Designing a minibinder against a Brevibacillus DUF4937 protein

The target is a DUF4937 domain-containing protein from Brevibacillus, possibly a single domain of it. Its binding site spans helices, strands and loops, and mixes aromatic and aliphatic side chains with charged ones.

Target sequence: MLIKWITCKVTENQKQSFSHAQAKWRSVEDIKGFLGQVGGWNQHQPLEACILTVWESREHYQSFMEKDHDPIFHQTGQSQTYEAISVQLFSKLTDSDDRQLLDGLESAQVLRVVCGSENNVLAKAGAETGGIVGQSLKDSQQYIAATLWNNDQLAPTGDAQAYTVALEQTWRVVKKGDHK

Starting 74-residue minibinder: GRRRRIFEQLKNYVENIDEELFKFFRKRAERRLKRSGKRRLKRRIKKASSIEEFIEELESFSAEELEILQIKIF

At the start, the binder's first helix lies along the target strand from E83 to V87. Binder D18 and E20 form salt bridges with target R58, and the binder's second helix rests on target Q62, M65 and E66. The fifth helix meets target D70 and F73, while the binder's last residue, F74, sits among the target's aromatic rings. All structures and binding effects described here are computed estimates that experiments would have to confirm.

1. The verdict on S50T is unchanged predicted binding. Threonine adds a methyl group at this loop position, but neither it nor serine keeps in contact with the target. The starting design remains the running best.

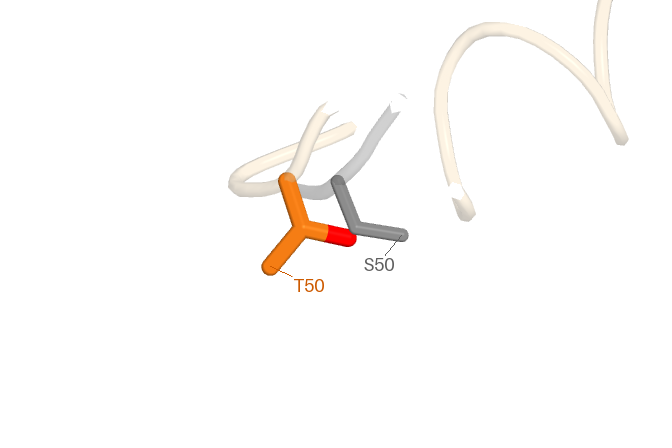
S50T is shown with the old side chain gray and the new one orange; target residues, blue in close-ups, are too distant to appear. These views use one predicted model apiece and draw its polar contacts as dashes; the description keeps to bonds found in a majority of the models.

2. Relative to the running best, F74V weakens the predicted association. The terminal phenylalanine nestles against target F18, W25, F73, Q78, Y82 and I85, and its backbone hydrogen-bonds to target K4. With valine, the binder cannot be placed reliably. A small branched side chain probably cannot fill this largely aromatic pocket, and F74 stays.

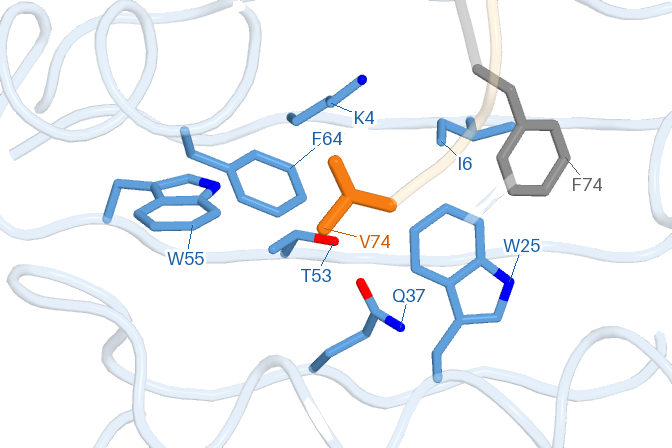
F74V is overlaid on the earlier design's pose, with target residues including K4, I6, W25 and W55.

3. What Q70H and I71P do to modelled binding is strengthen it. In the fifth helix, glutamine only grazes target S79 and Y82, whereas histidine rests against Y82. Proline keeps isoleucine's contact with target F73, gives up the one with D70, and makes a backbone hydrogen bond to target H69. Ring-against-ring packing or a more constrained backbone could help, but the two changes cannot be judged separately. Both are carried forward.

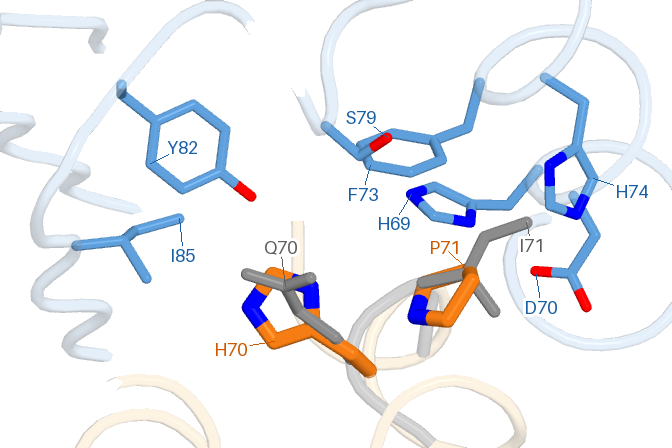
Q70H and I71P appear with target residues including H69, D70, F73 and Y82.

4. Predicted affinity following L21T turns out much higher. Leucine in the second helix lies against target R58 and Q62, while threonine hydrogen-bonds to R58. A small hydroxyl-bearing side chain plausibly suits these polar neighbors better. The first helix also adjusts: binder R5 and N12 gain hydrogen bonds to target Q80 and the I85 backbone, respectively, and binder Q9 trades target A84 for Y82. Binder F74 loses a backbone hydrogen bond to target H69. T21 joins the running best.

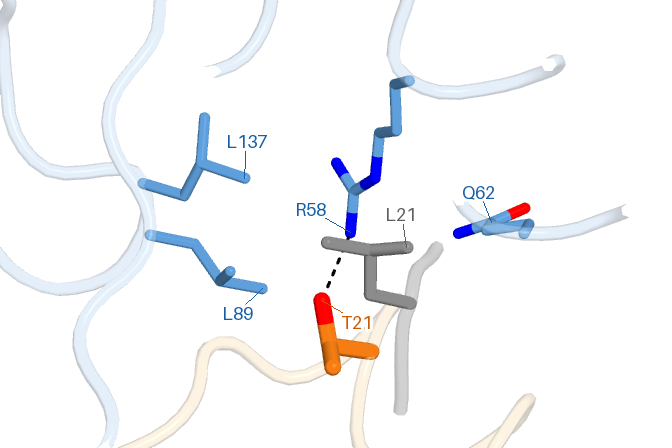
L21T is shown beside target R58, Q62, L89 and L137.

5. The verdict on Q9L with D18Y is sharply reduced predicted binding. Binder Q9, in the first helix, touches target Y82 and I85 and hydrogen-bonds to the E83 backbone. Binder D18, in the following loop, pairs with target R58 and leans on L137. The new side chains lack the amide and the negative charge behind those polar links, but without a dependable bound model neither can be singled out. Both changes are dropped.

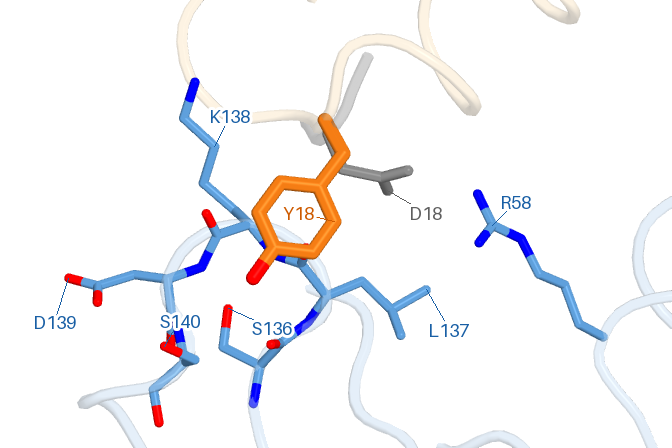
D18Y is overlaid on the earlier pose, near target R58 and S136 through S140.

6. Relative to the running best, I17Y with F24Q greatly weakens the computed association. The binder's loop residue I17 only brushes target K138, while its F24, in the second helix, spreads over target Q62, M65 and E66. No trustworthy placement emerges for this design. Losing the broad ring at position 24 or crowding the loop could be responsible, and neither change is kept.

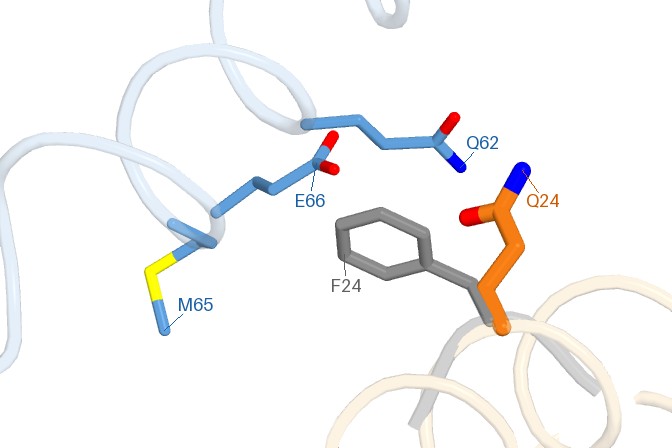
F24Q is laid onto the earlier pose beside target Q62, M65 and E66.

7. What N12D and I17L do to predicted binding is weaken it severely. Binder N12, in the first helix, hydrogen-bonds to the backbone of target I85, and binder I17 hardly reaches target K138. Aspartate cannot donate a hydrogen bond as asparagine can, which may matter beside a strand. However, the new contacts are uncertain and the leucine may contribute. The running best stands.

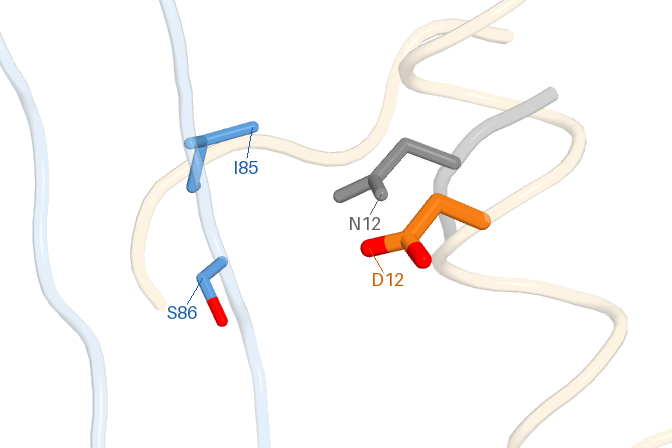
N12D is shown with target I85 and S86.

8. Computed affinity following R2T turns out essentially unchanged. At the start of the first helix, both arginine and threonine merely skim target Q80, so the long charged side chain appears to add little. R2 is retained.

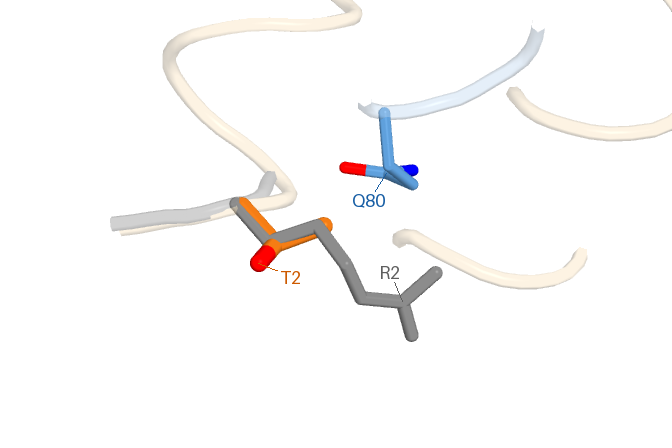
R2T is shown next to target Q80.

9. The verdict on Q9W with N16E is greatly reduced binding in the prediction. Both lie in the first helix, where Q9 fits against target Y82, E83 and I85, and N16 lightly touches target V87 and K138. The design has no convincing bound arrangement. Tryptophan may be too bulky for the strand surface, though the added negative charge could also matter. Both changes are discarded.

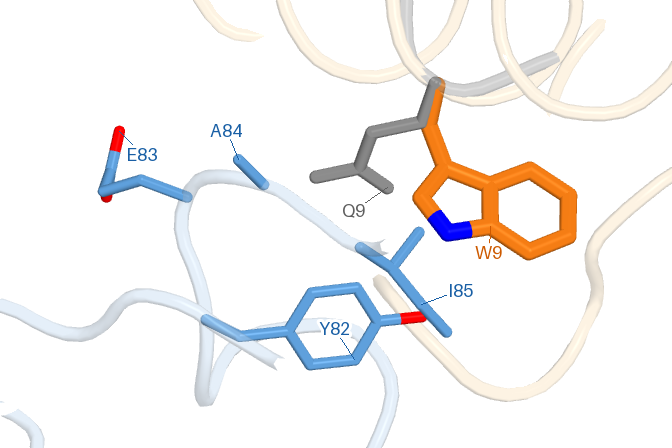
Q9W is superimposed on the earlier pose with target Y82, E83, A84 and I85.

10. Relative to the running best, R2S with F24R does not appreciably alter the predicted association. Serine loses a faint contact with target Q80. Arginine at position 24 still touches target Q62, loses M65 and forms a salt bridge with E66, while binder R31 loses its own bridge to that glutamate. Binder T21 gains contacts with target Q62 and L89, and binder E15 a backbone hydrogen bond to target K138. Gains and losses may cancel, and neither change is adopted.

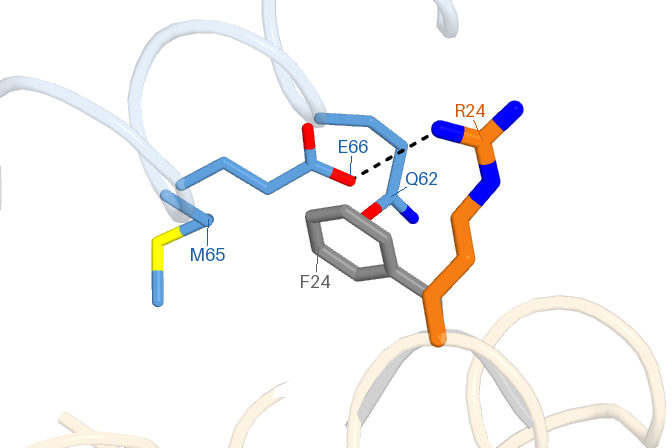
F24R appears with target Q62, M65 and E66.

11. What R5Y and P71N do to modelled binding is leave it about as is. In the first helix, tyrosine replaces arginine's salt bridge to target E83 with hydrogen bonds to the backbone of E83 and A84, while still lying against E83. Asparagine keeps proline's contact with target F73, loses one with H74 and hydrogen-bonds to target S79. Nearby strand contacts also shuffle, in what looks like an even exchange. R5 and P71 stay.

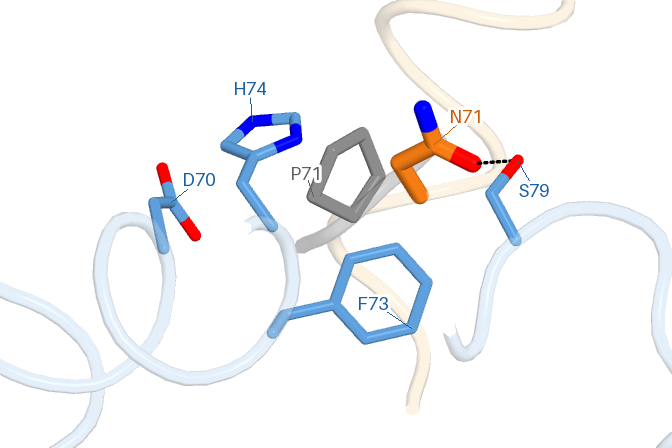
P71N is shown among target D70, F73, H74 and S79.

12. Expected affinity following N16Y and P71L turns out lower. Tyrosine, like asparagine, scarcely meets target V87 and K138. Leucine keeps target F73, loses H74 and adds a backbone hydrogen bond to target H69. Other binder residues gain contacts, so the contacts do not explain the decline. The pair is set aside.

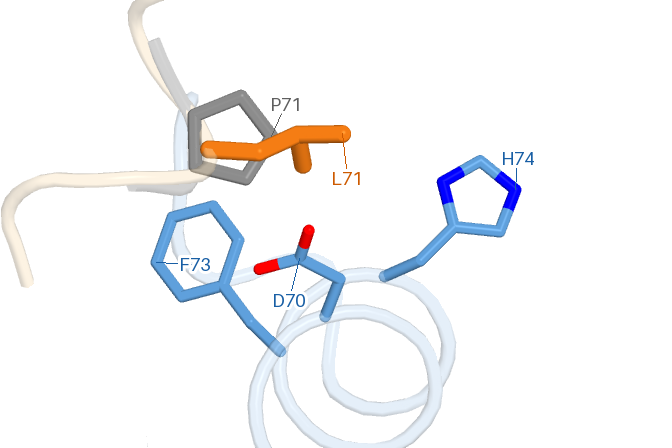
P71L is shown with target D70, F73 and H74.

13. The verdict on K72L is improved predicted binding. Lysine in the fifth helix forms a salt bridge with target D70, whereas leucine only brushes target M65 and D70. Meanwhile binder R32 settles against D70 and hydrogen-bonds to target H74. Removing the lysine may free that aspartate for another partner, so a salt bridge is best judged alongside its neighbors. L72 is carried forward.

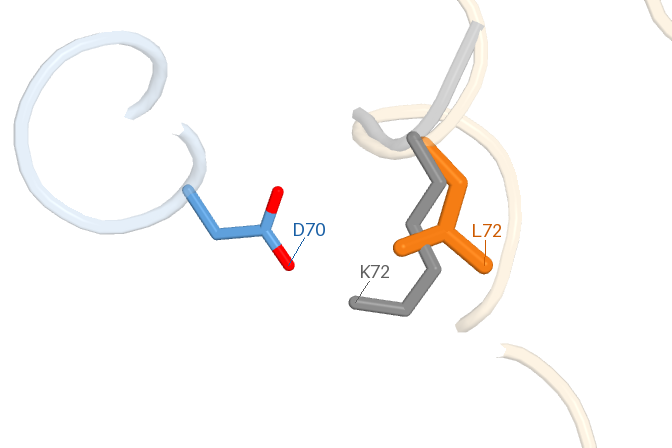
K72L is shown beside target D70.

14. Relative to the running best, R39P makes no clear difference to the computed association. Neither residue at this third-helix position holds a contact with the target. Binder R32 loses its hydrogen bond to target H74, suggesting that this bond alone does not explain the previous gain. R39 stays.

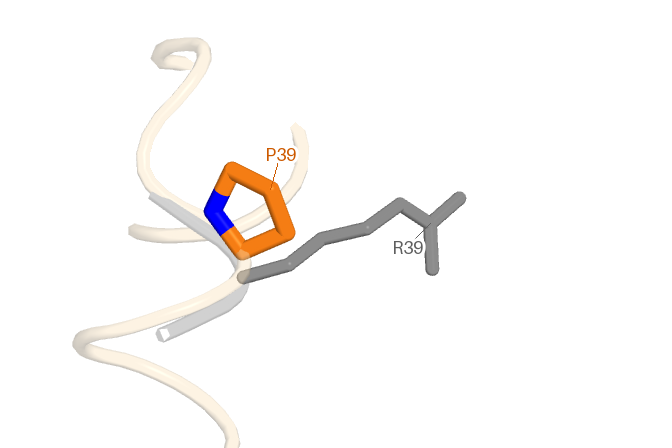
R39P is shown with no target residue near enough to draw.

15. What I6V and Q9M do to predicted binding is strengthen it. Position 6 in the first helix has no lasting target contact before or after. Methionine gives up glutamine's hydrogen bond to the target backbone but lies along Y82, E83, A84 and I85, and binder R2 gains a hydrogen bond to the backbone of target S79. A flexible, unbranched chain may fit here better than leucine or tryptophan, although each was tested with a second change. Both V6 and M9 enter the running best.

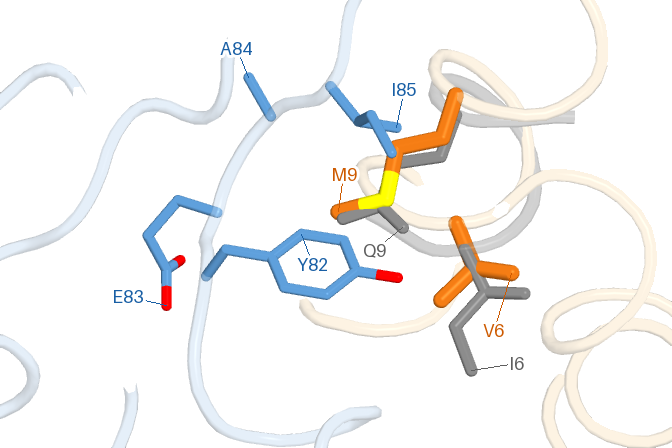
Q9M and I6V appear with target Y82, E83, A84 and I85.

16. Modelled affinity following P71L alone turns out about the same. Leucine keeps proline's contact with target F73 and adds D70 and H74, to no evident benefit. Proline's rigidity therefore seems dispensable, and N16Y becomes the likelier cause of the decline in design 12, although the background has since changed. P71 is retained.

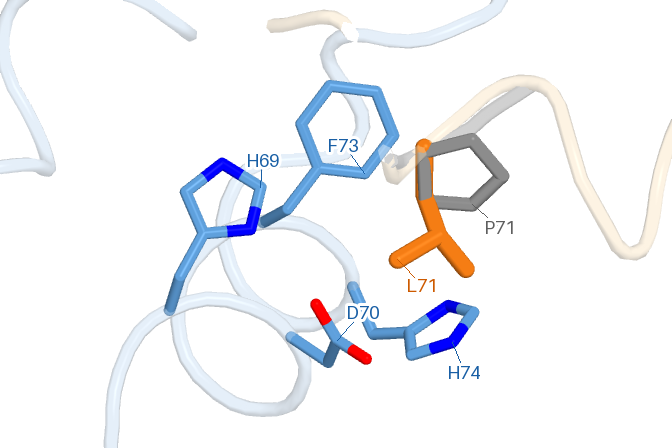
P71L is shown among target H69, D70, F73 and H74.

17. The verdict on D18Q is strongly reduced predicted binding. Glutamine still touches target L137 and even hydrogen-bonds to its backbone, but the salt bridge to target R58 disappears. Binder E20 also loses its packing against R58, and binder M9 and N12 lose contacts with the target strand. This isolated change suggests that aspartate anchors the loop, and may also explain design 5. D18 stays.

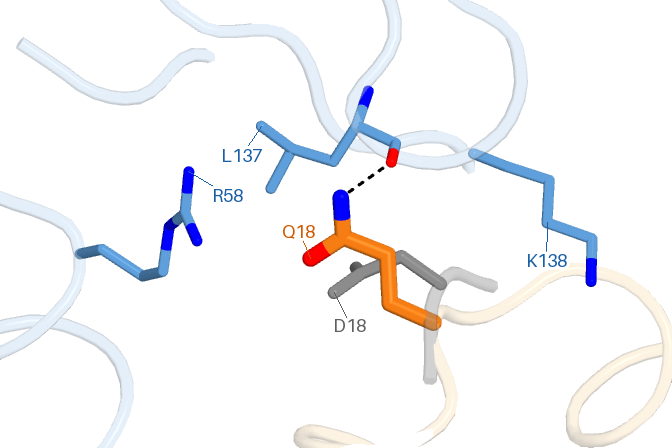
D18Q is shown with target R58, L137 and K138.

The overall best is design 15, which carries I6V, Q9M, L21T, Q70H, I71P and K72L. It is predicted to bind far better than the starting design, with a confidently modelled interface.

Final sequence: GRRRRVFEMLKNYVENIDEETFKFFRKRAERRLKRSGKRRLKRRIKKASSIEEFIEELESFSAEELEILHPLIF

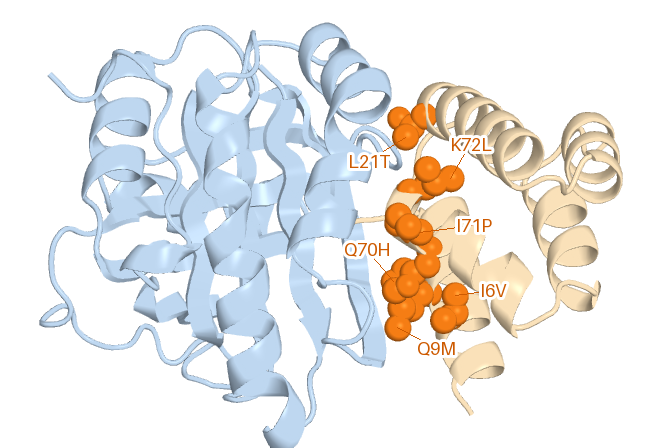
The whole final complex has the target in pale blue, the binder in pale orange and the side chains that differ from the start as orange spheres.

Around target R58, the predictions favor a charged, polar binder surface: aspartate at position 18 and threonine at 21, each supported by an isolated change, alongside the untested E20. They also favor a large aromatic residue at binder position 74 for the pocket lined by target W25, F73 and Y82. Paired changes give more tentative support to methionine at 9 and asparagine at 12 along the target strand, and to histidine at 70 against target Y82.

Near target D70, leucine is preferred to lysine at binder position 72, leaving binder R28 and R32 to supply the salt bridges. Binder position 24 appears to accept phenylalanine or arginine, position 71 tolerates several side chains that touch target F73, and positions 2, 39 and 50 are indifferent to the changes tried. The predictions argue most directly against neutralizing binder D18 or shrinking F74, and less certainly against tryptophan at 9, an acid at 12, glutamine at 24 and the replacements tried at 16 and 17.